Side-chain substitutions in a minibinder for a DUF433 protein

The target was a DUF433 domain-containing protein from Planctomycetota.

Target sequence: MGSTLSKHIKRSAEICGGKPCLVGTRIRVWDIHVWHDLNGRTPQEIVVSFPQLSVADVHAALAYCHDHREDLEEQNRQAEQRVQAMSLE

Starting binder sequence: SLKDFLREHLSILEEYEKKNPKAKKEVKPVKKALEKVINSKEDSISEEDADLIDDAYMNLEQKHKVNEMSLIHKFQQELAVAMKNQ

Computed backbone of the complex, before any changes:
């Protein structure tokens, strides 16, 4: 059974460190969340910048982030710790 | 080449840091992650190193609202191509 979570989103240990990403890309669900929810970019602005994505892809990522918020926030917390450790070196 | 691409982005980050000194703490790990790959003997990038670069960039973006979509767009596009071709 494949690791594809929907037709838009895939999770595989070999891609993006196992983080959920948009099928056929290295663009993570978390990236869409940051651009849209935190930085205020519209789905249209995101698609202009990443033309391999559709508006449907962006909405699927945002819905996934809503449904899996706790898991994604934990993944981000761990990523921030790795990045912070590099700053202290 | 991959390393030329990364060096170009290192220069862009240095310009960003000069204009945005409050972001220096978050720019530093991005620069370190890029330099790790630039300075390696290999002409390719591992998934682990690409993930680290991605994490460091997103940390910067989350904390400082980097508004230069051309920086992010070009980096993401070119990194994906480089990894596909290795």
């Amino acid at each position: 059974m494949g690791s594809t979570l929907s037709k838009h989103i895939k999770r595989s240990a070999e891609i993006c460190g196992g983080k959920p990403c948009l099928v056929g890309t290295r663009i993570r669900v978390w990236d869409i969340h940051v651009w849209h929810d935190l930085n205020g970019r519209t789905p249209q602005e995101i698609v202009v910048s990443f033309p391999q994505l559709s508006v449907a892809d962006v909405h699927a990522a945002l819905a996934y982030c809503h449904d899996h918020r706790e898991d994604l926030e934990e993944q981000n917390r761990q990523a921030e710790q790795r990045v912070q450790a590099m700053s202290l070196e | 080449s991959l390393k030329d691409f990364l060096r170009e982005h290192l220069s862009i980050l240095e310009e960003y840091e000069k204009k945005n000194p409050k972001a220096k703490k978050e720019v530093k790990p991005v620069k370190k992650a890029l330099e790790k790959v630039i300075n390696s003997k290999e002409d390719s990038i591992s998934e682990e190193d690409a993930d680290l670069i991605d994490d460091a960039y997103m940390n910067l973006e989350q904390k400082h609202k980097v508004n230069e979509m051309s920086l992010i767009h070009k980096f993401q596009q070119e990194l994906a191509v480089a990894m596909k071709n290795q």

No binder was made or assayed, and all structures and outcomes were computed.

1. With D to H at position 55 and I to T at position 72, the binder was predicted to be much looser than the incumbent, initially the starting design. On the binder's third helix, D55 had formed salt bridges with target K19, R28 and R82. Histidine kept hydrogen bonds to K19 and R28 but lacked the negative charge, a plausible cost in this basic patch. Position 72 remained peripheral.

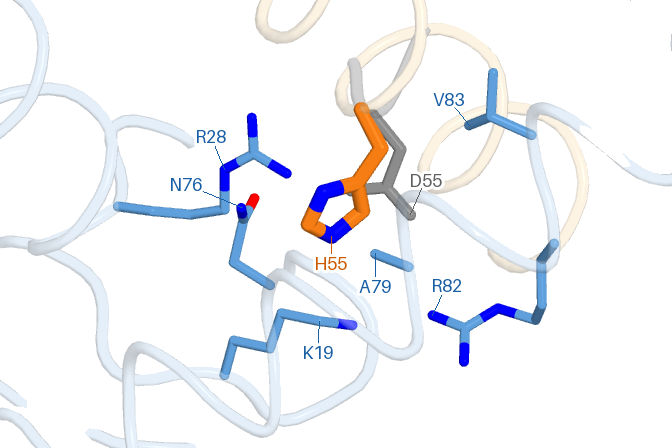
D to H at position 55 near target K19, R28 and R82, with the old side chain gray, the new one orange and target residues blue. Throughout, dashed lines are the polar contacts of just the one model drawn; some don't hold up in repeat predictions, and the text doesn't count them.

2. P to E at position 29 and D to Y at positions 54 and 55 made the binder neither tighter nor looser in the model. Both aspartates' salt bridges disappeared, but Y54 hydrogen-bonded to target D31, while Y55 did so to target K19 and the C16 backbone. These bonds may have compensated. Binder E29 retained proline's contact with target V83. The incumbent stayed.

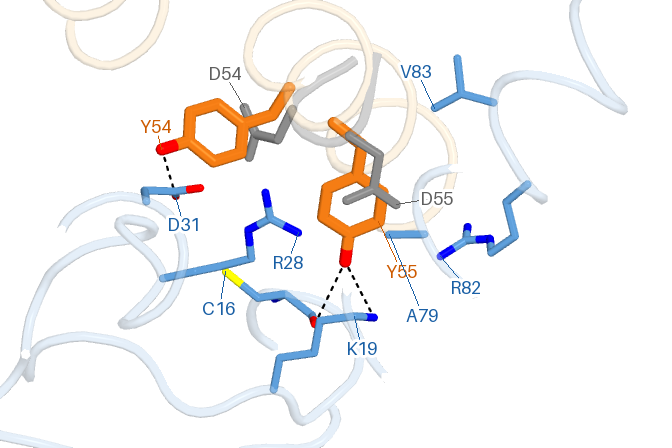
D to Y at positions 54 and 55, near target C16, K19, R28 and D31.

3. In silico, E to W at position 47, D to Y at 55, M to K at 58 and N to W at 67 sharply lowered affinity. Binder W47 gave up a salt bridge to target R26, and this time Y55 merely rested on target A79. Binder K58 paired with target D31 but approached the like-charged R28 and abandoned methionine's packing on V34 and W35. Lost charge pairing and lost packing probably both mattered.

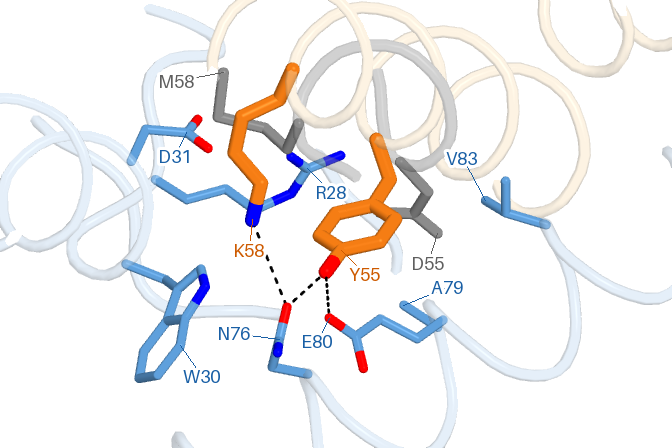
D to Y at position 55 and M to K at 58, near target R28, D31 and A79.

4. For Q to E at position 76 and Q to K at 77, the predicted binding outlook was neutral. These fourth-helix substitutions removed packing on target F50 and a hydrogen bond to target Q52. Binder K77 gained a salt bridge to target D31, perhaps offset by repulsion from nearby R26 and R28. Neither substitution was kept.

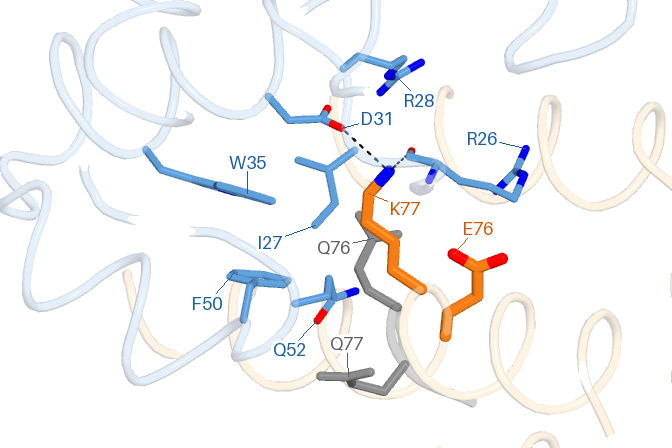
Q to E at position 76 and Q to K at 77, near target R26, R28, D31 and F50.

5. The variant with A to G at position 33, D to N at 51 and Q to D at 62 was computed to be looser than the incumbent. Binder Q62 had hydrogen-bonded to target W30 and E80 and packed against W30 and V34. The shorter aspartate lost these contacts and placed a negative charge beside E80, a likely penalty. Binder N51 still reached target R26, through a hydrogen bond.

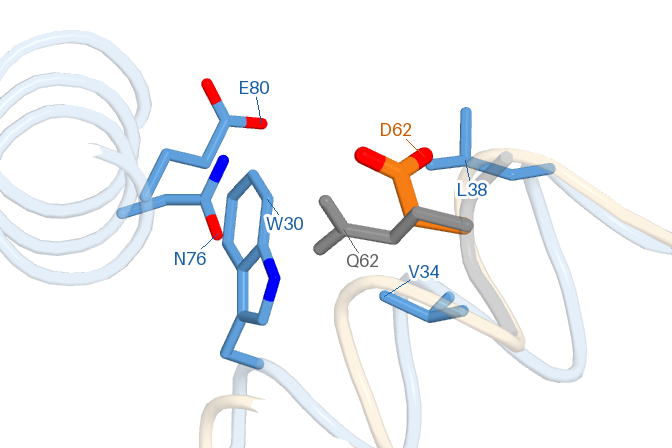
Q to D at position 62, near target W30, V34 and E80.

6. K to A at position 28, A to R at 50, D to G at 55 and M to L at 83 made a far looser binder by prediction. Glycine removed the salt bridges at 55 and may have destabilized the helix, while binder R50 brought positive charge against target R26. The binder's contacts from position 28 to target S87 and from 83 to R26 also vanished. No single cause could be separated.

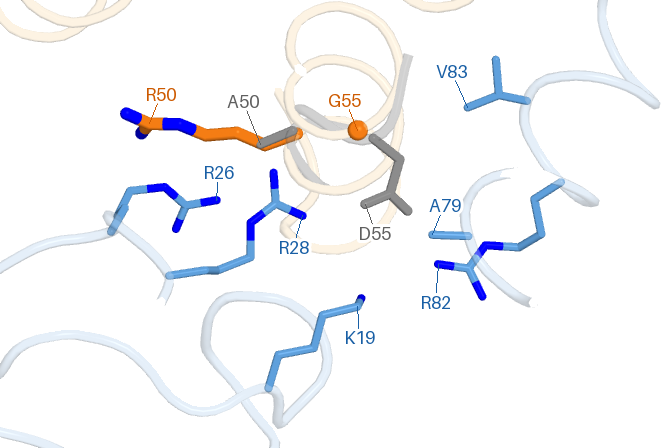
D to G at position 55 and A to R at 50, near target K19, R26, R28 and R82.

7. In silico, A to I at position 56 and E to Y at 61 lowered affinity. Both added packing, I56 on target M86 and Y61 on target V34 and W35. However, the hydrogen bond from position 61 to target N39 was lost, and binder D51 exchanged target R26 for K19. The extra bulk apparently did not repay the disturbed polar contacts.

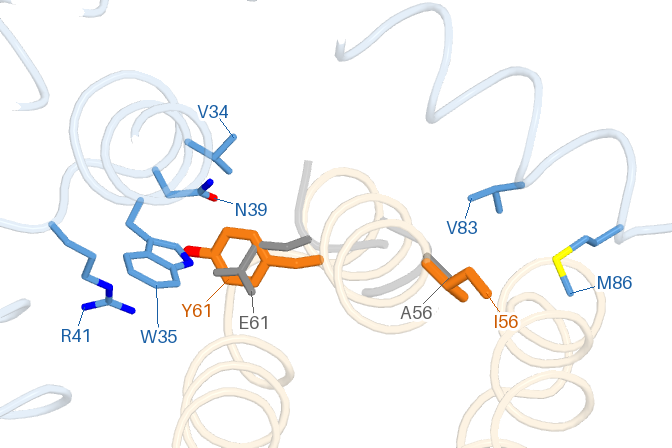
E to Y at position 61 and A to I at 56, near target V34, W35, N39 and M86.

8. The modelled outlook for D to F at position 55 with K to E at 65 was negative. Phenylalanine packed broadly, from target R28 to A79 and V83, but could offer the basic patch neither a countercharge nor tyrosine's hydroxyl. In the binder's loop, E65 lost lysine's contact with target N39. Either loss could have contributed.

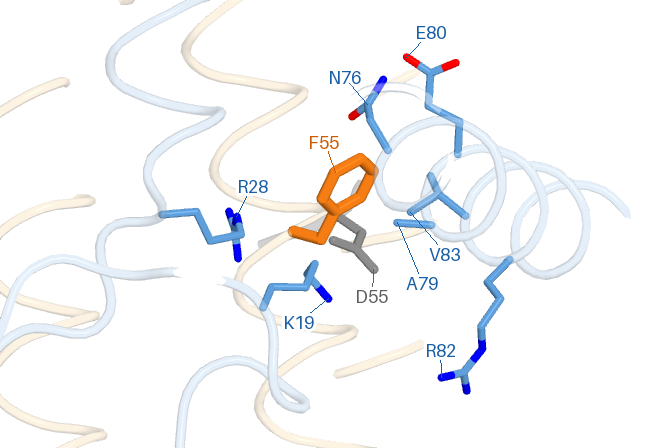
D to F at position 55, near target K19, R28, A79 and V83.

9. With E to K at position 35, N to T at 67 and Q to S at 76, the binder was predicted to be tighter, and this variant became the incumbent. Binder K35 and T67 had no stable target contact, and S76 only grazed target F50, where glutamine had packed. Binder K32 gained a salt bridge to target E89, but the contacts did not clearly explain the improvement.

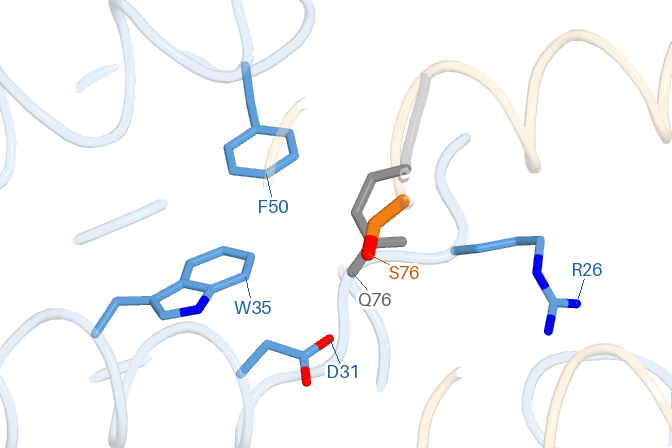
Q to S at position 76, near target W35 and F50.

10. A to M at position 50 and F to Y at 75 made the binder tighter again in the model, and both were carried forward. Methionine reached target R26, which alanine had scarcely met, offering an uncharged surface to the arginine's long side chain. Binder Y75 packed on target F50 and P51, whereas phenylalanine had made no lasting contact. Either could have helped, as could a new salt bridge from binder E68 to target R41.

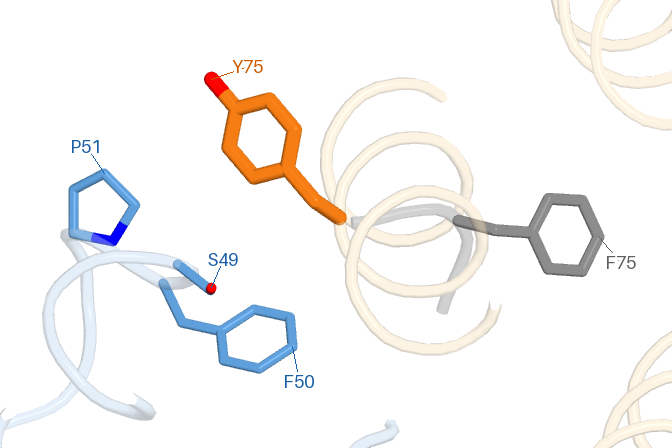
F to Y at position 75, near target F50 and P51, with the old binder laid onto the new pose.

11. In silico, K to Q at position 28 and Y to W at 75 greatly reduced affinity. Binder K28 had only brushed target S87, and glutamine lost that contact. Tryptophan no longer engaged target F50 or P51, suggesting that the larger ring fitted poorly. Binder D51 also lost its contacts with target C16, G17 and R26.

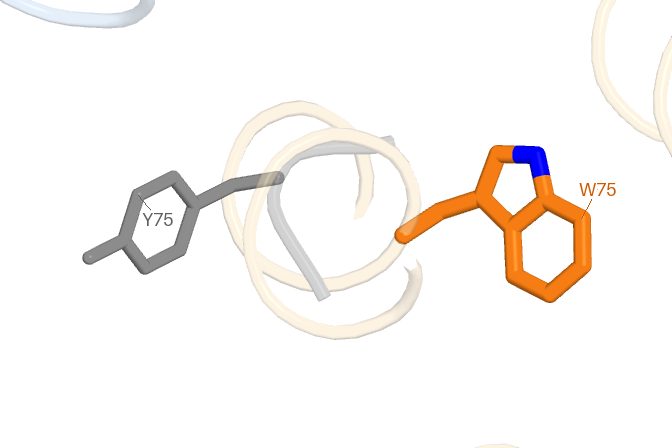
Y to W at position 75, with the old binder laid onto the new pose and no target residue close enough to draw.

12. N to Y at position 59, E to V at 61 and E to D at 68 had an unfavorable computed binding outlook. Binder Y59 added contacts with target E80 and Q84. Valine, however, surrendered glutamate's hydrogen bonding to target N39 and its packing on W35, and binder D68 lost the salt bridge to target R41. The losses around N39 may have outweighed the gain.

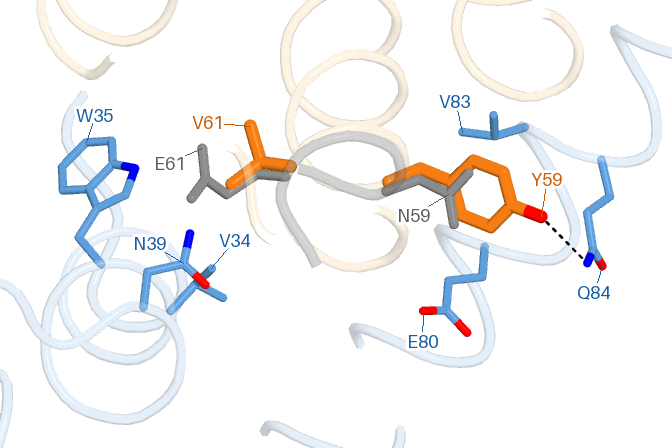
N to Y at position 59 and E to V at 61, near target W35, N39, E80 and Q84.

13. Combining K to I at position 32, D to L at 55, K to L at 65 and E to D at 78 gave a binder predicted to be much looser. The pose shifted. Binder I32 lost a hydrogen bond to the target M86 backbone, L55 lost the salt bridges, and L65 moved from target N39 to L38. Binder D78 left the target's T25–I27 loop. Hydrophobic packing seemed a poor replacement for these largely polar contacts.

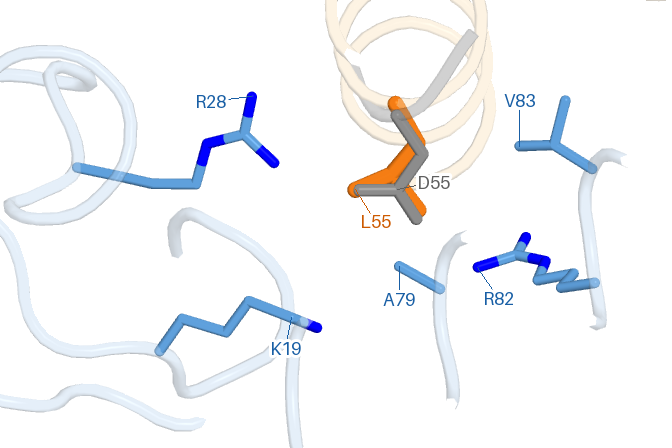
D to L at position 55, near target K19, R28, A79 and R82.

14. E to R at position 47 and L to Q at 71 made the modelled binder far looser and shifted its pose. Charge reversal removed the salt bridge to target R26, and the arginine lay against target E14 instead. Binder L71 had packed on target W35, R41 and F50, a largely aromatic surface that polar glutamine failed to engage. Both substitutions plausibly contributed.

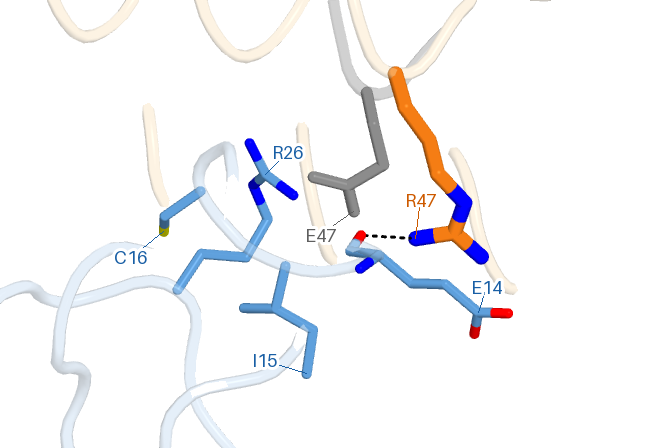
E to R at position 47, near target E14, C16 and R26.

15. In silico, D to I at position 51, E to D at 68, S to P at 70 and E to F at 78 raised affinity, giving a new incumbent. Binder I51 kept its packing on target C16 but lost aspartate's bonds to G17 and R26, and the other substituted positions lost their target contacts. Elsewhere, binder E61 gained a hydrogen bond to target W35, V66 a backbone bond to target R41, and I72 packing on target F50. The benefit may therefore have been indirect.

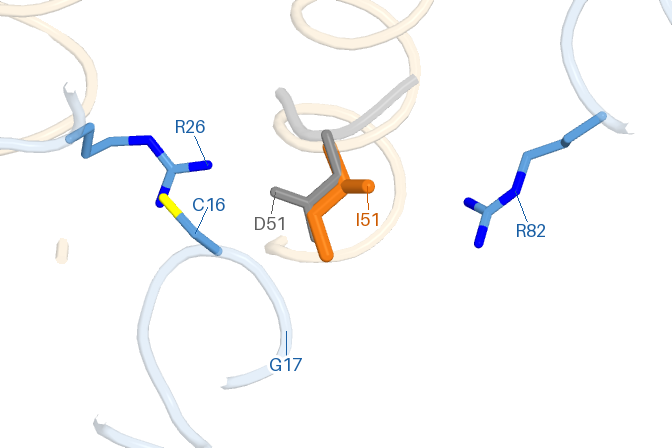
D to I at position 51, near target C16, G17 and R26.

16. The predicted outlook for A to F at position 33 with M to T at 83 was neutral, and the incumbent remained. On the binder's second helix, F33 gained packing against target V83, M86 and S87. At the binder's far end, the short threonine largely relinquished methionine's contacts with target I15 and G24–R26. The effects may have cancelled.

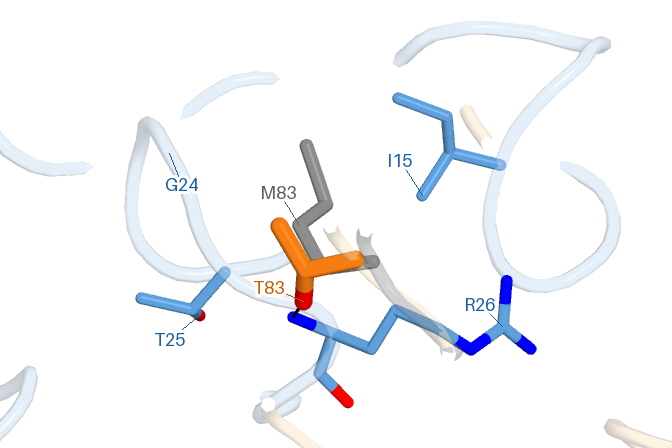
M to T at position 83, near target I15, G24, T25 and R26.

17. With E to K at positions 48 and 61, the binder was computed to be looser than the incumbent. Position 48 had no stable target contact in either form. Binder E61 had hydrogen-bonded to target W35 and N39 and paired with R41. Lysine kept the backbone bond to N39 but turned toward target D31, a new salt bridge that apparently did not replace the old network.

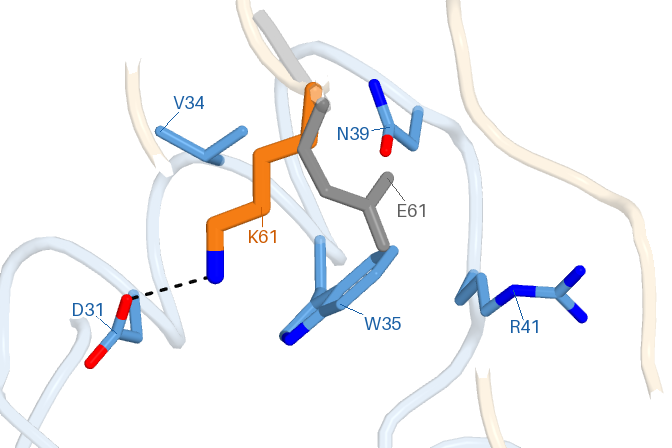
E to K at position 61, near target D31, W35, N39 and R41.

18. D to T at position 54, N to Y at 59, Q to N at 62 and L to F at 79 loosened the binder in the model. Binder T54 lost its bonds to target R26 and R28. Binder N62 still reached target E80 but no longer W30 or V34, again suggesting that glutamine's length mattered. Added contacts from binder Y59 to target Q84 and from F79 to target R26 did not rescue the variant.

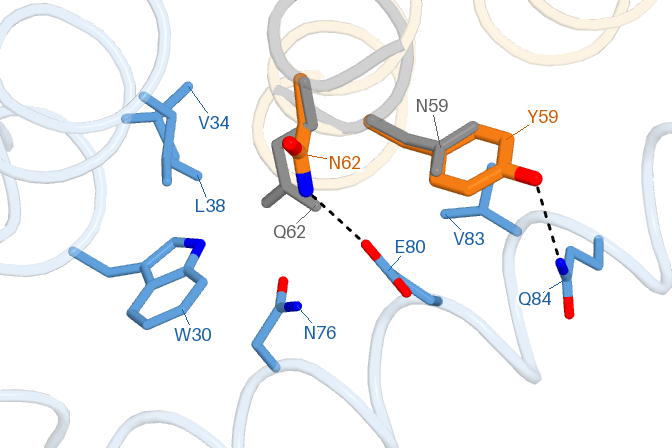
Q to N at position 62 and N to Y at 59, near target W30, V34, E80 and Q84.

19. In silico, E to D at position 47, D to S at 55, M to D at 58 and Q to L at 86 lowered affinity severely. No reliable pose emerged, so new contacts could not be assigned. The substitutions shortened the partner of target R26, removed the countercharge to target K19 and R28, and put an acid where methionine had packed on target D31, V34 and W35. Any of these could have undermined docking.

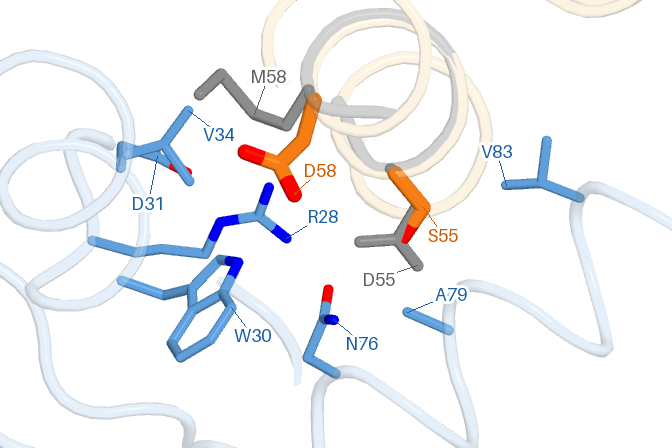
M to D at position 58 and D to S at 55, near target R28, D31 and V34, with the variant laid onto the earlier design's pose.

The best design was variant 15, which also carried the substitutions of variants 9 and 10. It was predicted to bind far better than the starting design, with a confidently modelled interface.

Final binder sequence: SLKDFLREHLSILEEYEKKNPKAKKEVKPVKKALKKVINSKEDSISEEDMILIDDAYMNLEQKHKVTDMPLIHKYSQFLAVAMKNQ

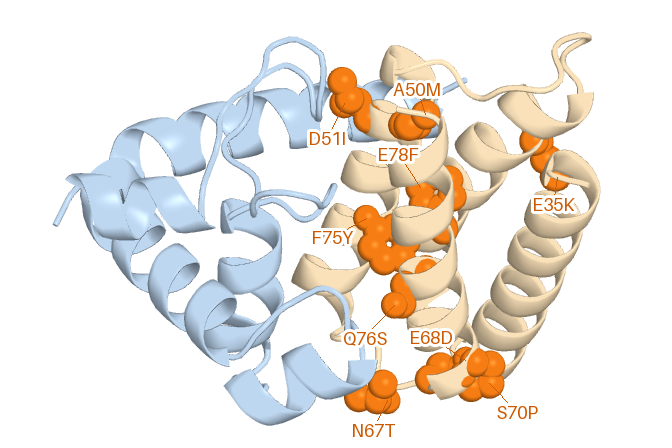
The final complex, with the target pale blue, the binder pale orange and side chains differing from the start as orange spheres.

Because substitutions came in groups, individual preferences remained inferences. The predictions favored a third helix presenting acids to the target's basic residues: E47 and D54 to R26, and D55 to K19 and R28. Paired tyrosines at 54 and 55 were tolerated in one variant, and position 51 did not need an acid. Further along that helix, they favored methionine at 58 against target V34 and W35, glutamate at 61 for target W35, N39 and R41, and glutamine at 62 to span target W30 and E80.

Around this core, the favored binder packed M50 on target R26 and set Y75 and L79 against target F50. The predictions argued against reversing the charge at 47 or 61, charging position 58, shortening position 62, enlarging position 75 to tryptophan, and trading polar partners for hydrophobic bulk at 55 or 61.